Interviewer: What is the target?

Designer: EspC, an excreted virulence factor associated with type VII secretion, from Microbacteriaceae. Our sequence may be just one domain of it.

Interviewer: Here is the target: MTDVLADRCEQLRQTVLELTQAVIESLGAPAKLSRVVPMISQIRSVVYLGADGIDDPAYIAWVRGAAANLDRMEEAALAGDAKATHAAFADQQSGVALLGTACAGKPGW

And the starting nanobody: EVKLVESGGGLVQPGGSLRLSCAASGSLSPGFAMGWYRQTPGKQRDLVADIPSDGSAKYGDSVKGRFTISRDNTKNTVYLQMNSLKPEDTAVYYCYGLTIVGREYWGQGTQVTVSS

Predicted structure:
């Protein structure tokens, strides 16, 4: 039996960890924002895989809203705006909090 | 849920030492970062030290060389060894944790008082 959600959580794990660290650090050191953009690109590639085979509501919600959220985060990061980058990152309706809910209990989450 | 419980605070004379402990209950991911902040009345919390589960410790400038943070991942516990304590180290010391998705956890705080 293949657990597609577990595969997605594993694909995302390291990049989300690094994104979180970069966004938090950027609030005191805006130069760290340069690390955010490549990580957004990696997360986008997983969003593109969609939610086929996954029935977790939080993951489905994440996939539906993530492209717009990642666009806002990337735009803010490219503008050097650490507060706006953090605001997009912390969005409870479209941000990584949904992955925390979806991946809860999976290895590394 | 994660709960952070500090211990080891107290009253100590200048030049003395204390060791703080913070135990995290619950299931922690490999990326759960832990550390210590301190706060004096009327001021913002300042970083004392943090240590990611698999990274190098970082210290605030005013404590570097005097304080040492260490971590026991098997017990989900972080320790702060405080040597050569000064009156300006008097503060409430808070244990701090951060999850893979940026969720923050704070302990209740433990008072450290450095006075003759």
């Amino acid at each position: 039996m293949t657990d597609v959600l577990a595969d997605r959580c594993e694909q995302l794990r390291q990049t989300v960890l690094e994104l979180t660290q970069a966004v938090i650090e950027s609030l005191g050191a805006p130069a760290k924002l340069s690390r955010v953009v490549p990580m957004i690109s990696q997360i986008r590639s997983v969003v593109y895989l969609g939610a086929d085979g996954i029935d977790d509501p939080a993951y489905i919600a994440w996939v539906r809203g993530a492209a717009a959220n990642l666009d806002r985060m990337e735009e803010a990061a490219l503008a050097g705006d650490a507060k706006a980058t953090h605001a997009a990152f912390a969005d409870q309706q479209s941000g990584v909090a949904l992955l925390g809910t979806a991946c809860a209990g999976k290895p590394g989450w | 849920e994660v709960k952070l419980v500090e211990s080891g605070g107290g009253l100590v004379q200048p030049g003395g030492s204390l060791r703080l402990s913070c135990a995290a209950s619950g299931s922690l991911s490999p990326g759960f970062a832990m550390g210590w902040y301190r706060q004096t009345p009327g001021k913002q919390r300042d970083l004392v030290a943090d240590i990611p589960s698999d990274g190098s410790a970082k210290y605030g400038d005013s404590v570097k060389g005097r304080f040492t943070i260490s971590r026991d991942n098997t017990k989900n516990t972080v320790y702060l060894q405080m040597n050569s304590l000064k009156p300006e180290d008097t503060a409430v010391y808070y244990c701090y944790g951060l999850t893979i998705v940026g969720r923050e956890y704070w302990g209740q705080g433990t008072q450290v008082t450095v006075s003759s």

Where does it sit?

Designer: On a mostly helical surface. Numbering sequentially along each chain, the binder's CDR3 puts I100 against target R13, V16, L17 and W109, L98 against I24, and V101 against V96 and G100. CDR1 meets the target's G108–W109 loop, and K58 in CDR2 forms a salt bridge with target E25. Every structure here, and every gain, loss or tie, is computed rather than measured.

Interviewer: That design is our first template, meaning the best so far. We begin with I100F and G102L in CDR3. Besides its side-chain contacts, I100 has a backbone hydrogen bond to target T20, which G102 only grazes. How does the variant fare?

Designer: It is predicted to fare worse. No reliable binding pose emerges, so contacts can't tell us which edit is responsible.

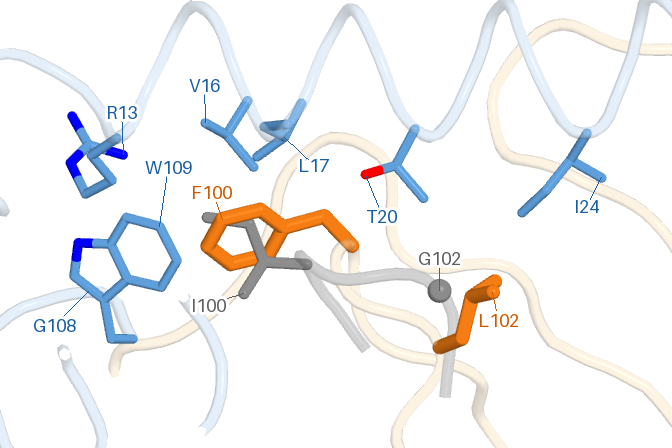
I100F and G102L near target V16, L17, T20 and W109, with old side chains gray, new ones orange and target residues blue. Dashes in these pictures mark polar contacts in a single prediction; only those that persist from model to model count as bonds in the text.

Interviewer: Next come P30R, P52F and I100F. P30 in CDR1 rests on target G108, P52 in CDR2 has no lasting contact, and I100 sits as before. Would ordering this give me a better binder?

Designer: No, a worse one by prediction, again with an uncertain pose. The template stays.

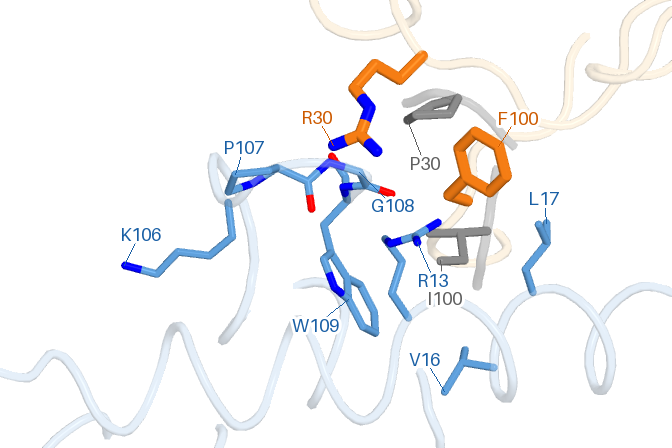
I100F and P30R laid onto the earlier pose, near target R13, L17, G108 and W109.

Interviewer: Now I100F with S29V in CDR1, where the serine touches target G108 and W109. Is that neutral for binding?

Designer: No, it's predicted to be detrimental, and the binder can't be placed reliably. I100F is common to these losses, so it may not suit this template, but it is never tested alone.

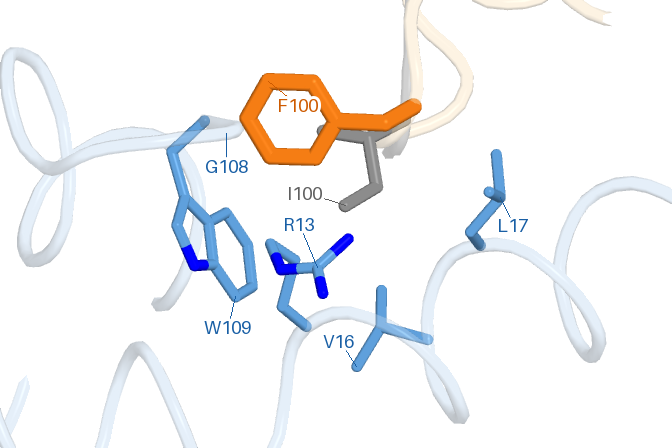
I100F laid onto the earlier pose, beside target V16, L17 and W109.

Interviewer: How about P30K with I100G, replacing the proline at target G108 and the isoleucine at V16, L17 and W109?

Designer: It is expected to fare worse, with no trustworthy pose. Glycine gives up the side chain covering that hydrophobic patch, a plausible cost, though the lysine may contribute.

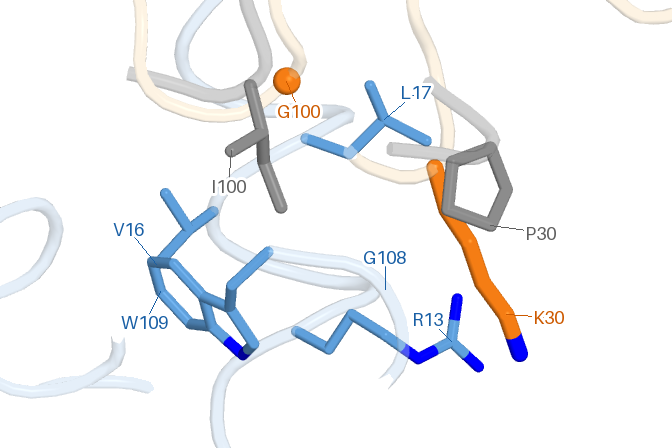
I100G and P30K laid onto the earlier pose, near target V16, L17, G108 and W109.

Interviewer: Take P30R with G102L, replacing the proline at target G108 and the glycine skimming T20. Would I get a better binder?

Designer: Yes, a better predicted binder, and our new template. The pose shifts. R30 forms a salt bridge with target E10 and touches P107 and R13, despite R13's like charge. L102 covers target T20 and I24, and binder F32 gains Q21. The charge pairing and the added hydrophobic contact could both help.

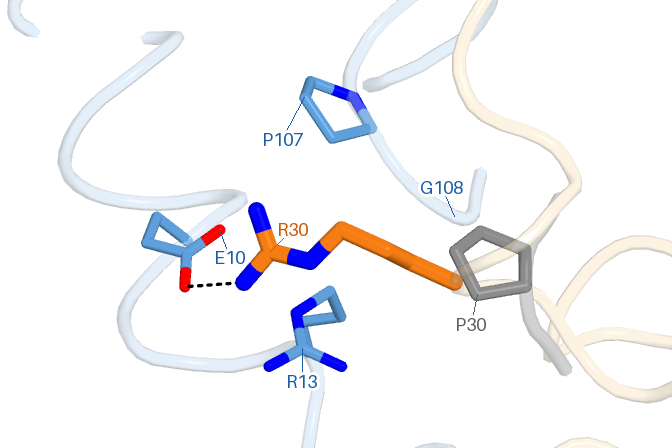
P30R among target E10, R13, P107 and G108.

Interviewer: Next are F32V in CDR1 and T99D in CDR3. F32 lies over target L17, T20 and Q21, and T99 meets W109. A neutral change?

Designer: No, strongly detrimental in the prediction, with no dependable pose. Valine may fit poorly, or aspartate may place an unwelcome charge by the tryptophan.

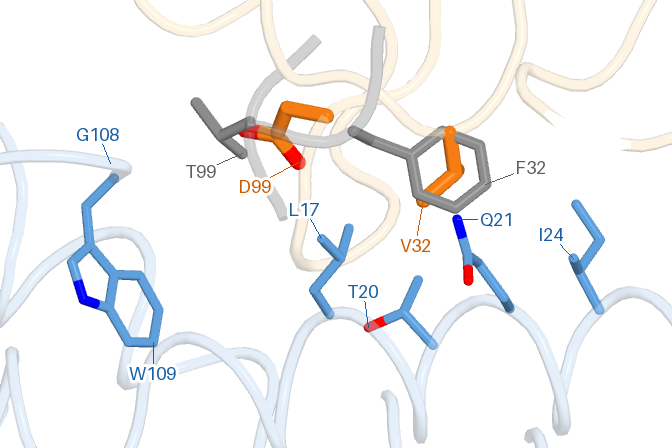
F32V and T99D near target L17, T20, Q21 and W109.

Interviewer: And F32I with V101M? The same phenylalanine goes, along with a valine touching target A97 and W109. How does that compare?

Designer: It is predicted to fare far worse, and its placement is unresolved. Both edits stay hydrophobic, so shape probably matters at one position or both.

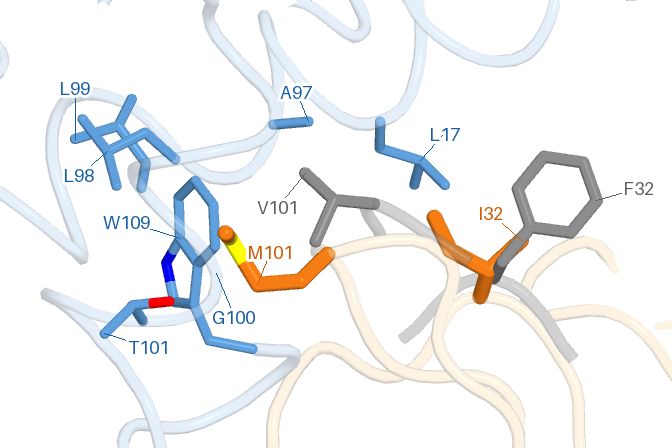
V101M and F32I laid onto the earlier pose, near target L17, A97, G100 and W109.

Interviewer: In CDR2 we have P52F and D54S. P52 makes no regular contact, and D54 brushes target Q14 and L17. Would ordering these be an upgrade?

Designer: Yes, by prediction, so both enter the template. Neither new residue touches the target consistently, but binder S53 between them now meets L17. The loop may settle differently, though the contacts explain little.

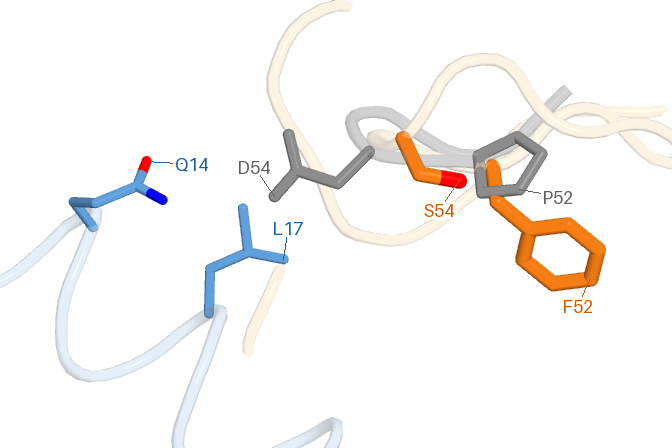
D54S and P52F, with target Q14 and L17.

Interviewer: Is V101A alone neutral? The valine still contacts target A97 and W109.

Designer: No, it's predicted to be very detrimental. Alanine keeps A97 and gains a backbone hydrogen bond to T20, but loses W109. Binder T99 also loses W109, and I100 its bond to T20. Valine's branched side chain probably helps seat the whole loop.

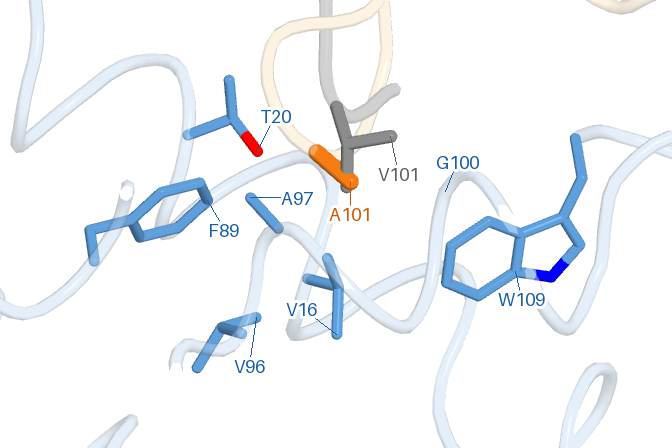
V101A near target T20, V96, A97 and W109.

Interviewer: This round combines A33L in CDR1, K58R and I100F. A33 and K58 have no stable contact in this template. I100 touches target R13, V16, L17, G108 and W109, with backbone bonds to T20 and G108. How does it fare?

Designer: Better, the prediction says, and it becomes the template. In a shifted pose, L33 reaches target I24, and R58 grazes I24 and E25. F100 keeps V16, L17, W109 and the T20 bond. Binder F52 now lies across Q21, I24 and E25. Wider coverage of that helix may be the benefit. No edit can claim it alone, but F100 is evidently tolerated here.

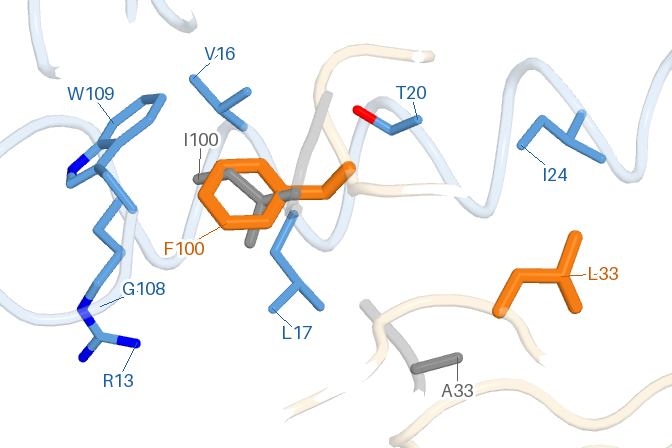
I100F and A33L near target V16, L17, I24 and W109.

Interviewer: Then F52H and L102Y. F52 covers target Q21, I24 and E25, while L102 touches I24, F89 and A90. Would that buy me a better binder?

Designer: No, a much worse one as modelled. The binder sits differently, with H52 hydrogen-bonded to the backbone of target G108 and Y102 against V16, V96, A97, G100 and W109. These more polar side chains may be unable to hold the original hydrophobic contacts.

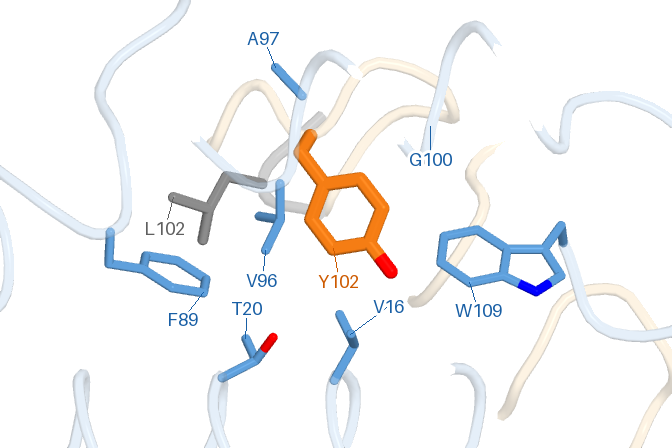
L102Y among target V16, V96, A97, G100 and W109.

Interviewer: Is L33F neutral, given that the leucine touches target I24?

Designer: No, the computed effect is detrimental. The phenylalanine finds no consistent partner, and binder S54 loses a hydrogen bond to target Q21. The rigid ring probably can't fit where leucine does.

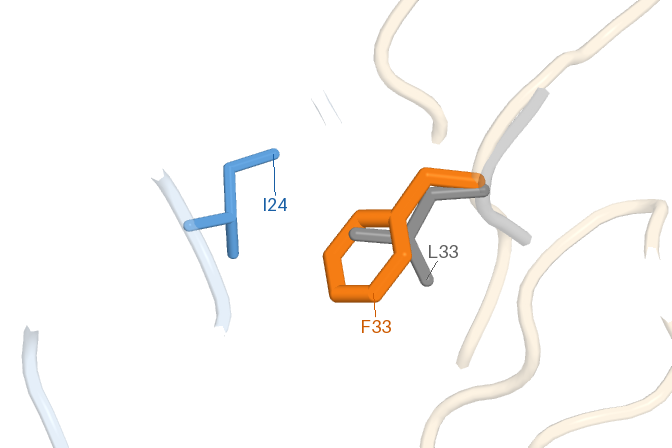
L33F beside target I24.

Interviewer: How does F32P fare? F32 now spans target L17, T20, Q21 and I24.

Designer: It is predicted to fare better, and we carry it forward. Proline keeps only L17 and T20, and F100 loses its T20 bond. However, binder R30 gains target G108 and a hydrogen bond to the W109 backbone, and S53 regains L17. Proline restricts the backbone, so it may hold CDR1 in a useful shape, which the earlier valine and isoleucine might not do.

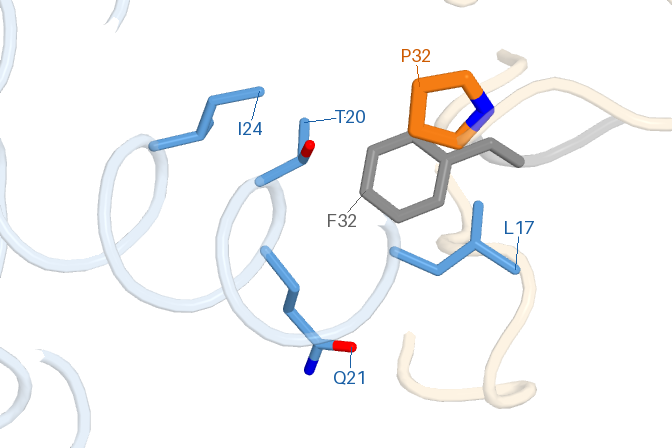
F32P beside target L17, T20, Q21 and I24.

Interviewer: Next are S29V and T99S, where neither old residue now keeps contact with the target. Would ordering the pair give me a better binder?

Designer: Yes, a better one in the prediction, so the template takes both. The new residues also stay clear of the target, leaving the gain unexplained by contacts.

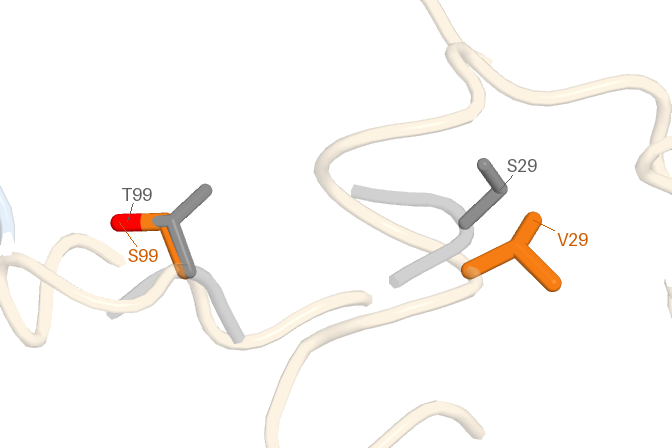
S29V and T99S, with no target residue close enough to draw.

Interviewer: S56 in CDR2 only skims target Q21 and E25. Is S56L neutral?

Designer: No, it's predicted to be highly detrimental. Leucine makes no lasting contact, while binder F52 loses Q21, S53 loses L17 and R30 loses its W109 bond. Contacts gained in CDR3 apparently don't compensate. A bulky hydrophobic residue at this polar edge may unsettle CDR2.

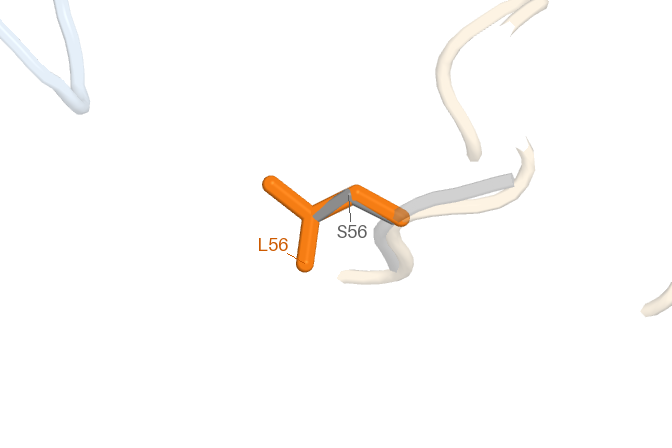
S56L with the old binder laid onto the new pose, and no target residue near enough to draw.

Interviewer: What about G31Y in CDR1 with F52A? G31 brushes target L17, and F52 covers Q21, I24 and E25.

Designer: That variant is expected to fare far worse. The pose shifts, neither new residue engages the target, and binder S53 and S54 lose their contacts. Removing the ring plausibly unseats CDR2, although replacing a flexible glycine could also hurt.

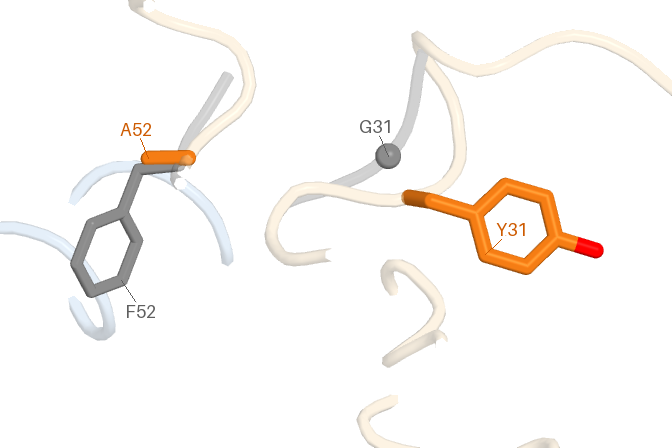
F52A and G31Y with the old binder laid onto the new pose, and no target residue within drawing range.

Interviewer: Now S53M, S56D and V101P. S53 touches target L17, and S56 skims Q21 and E25. V101 contacts G100 and T101, with a backbone hydrogen bond to Q92. Would this be a better binder to order?

Designer: No, a far worse one by prediction. M53 keeps L17. D56 hydrogen-bonds to Q21 but brings its negative charge near E25. P101 moves to F89 and A97 without the Q92 bond, and R30 loses its W109 bond. Repulsion and lost bonds are both plausible causes.

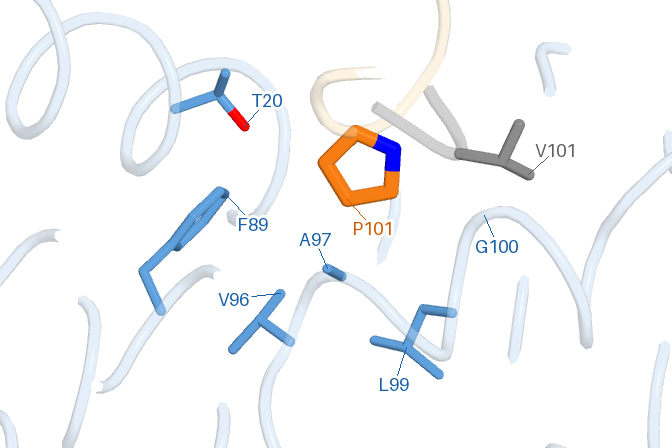
V101P with the old binder laid onto the new pose, near target F89, V96, A97 and G100.

Interviewer: Consider S27T in CDR1, S56T and L102I. S27 grazes target W109, S56 grazes Q21 and E25, and L102 rests on F89 and A90. Are these conservative edits neutral?

Designer: No, together they're predicted to be detrimental. T27 still grazes W109, T56 hydrogen-bonds to Q21, and I102 adds V96 and A97, so the contacts don't account for the loss. Each edit adds branching next to the backbone, which might strain the loops.

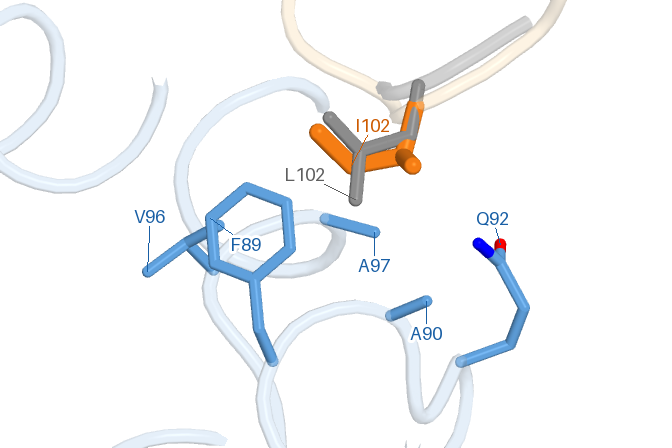
L102I near target F89, A90, V96 and A97.

Interviewer: Which design is best overall?

Designer: The template from the S29V and T99S round, which also carries P30R, F32P, A33L, P52F, D54S, K58R, I100F and G102L. It is predicted to bind far better than the start, with a confidently modelled interface.

Its sequence is: EVKLVESGGGLVQPGGSLRLSCAASGSLVRGPLMGWYRQTPGKQRDLVADIFSSGSARYGDSVKGRFTISRDNTKNTVYLQMNSLKPEDTAVYYCYGLSFVLREYWGQGTQVTVSS

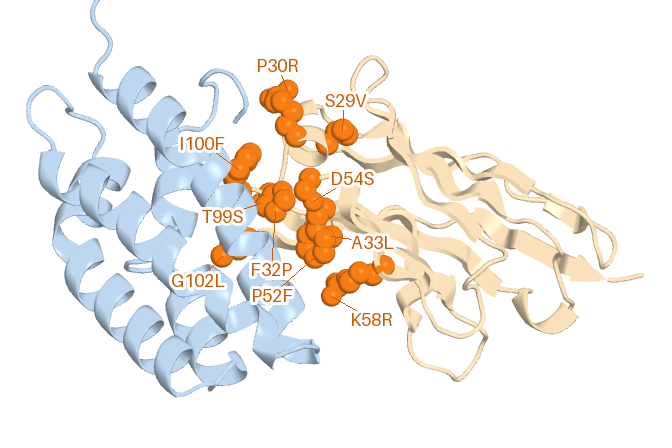
The final complex, with the target pale blue, the binder pale orange and side chains that differ from the start as orange spheres.

Interviewer: So what does this target want from a binder?

Designer: The predictions favor hydrophobic cover from CDR3: F100 on target V16, L17 and W109, L102 on F89 and A90, and V101 on G100 and T101 with its backbone bonded to Q92. In CDR1 they favor a compact, rigid P32 on L17 and T20, and a long, polar R30 reaching the W109 backbone. In CDR2 they favor an aromatic F52 across Q21, I24 and E25, followed by small serines, S53 at L17 and S54 bonded to Q21.

The single edits argue against alanine at binder position 101, phenylalanine at 33 and leucine at 56. Less directly, the combined edits discourage giving up F52 or placing an acidic residue near target E25. Extra contacts alone don't ensure a predicted gain, and an edit that appears in losing variants, as I100F does, can belong in a better design once its surroundings change.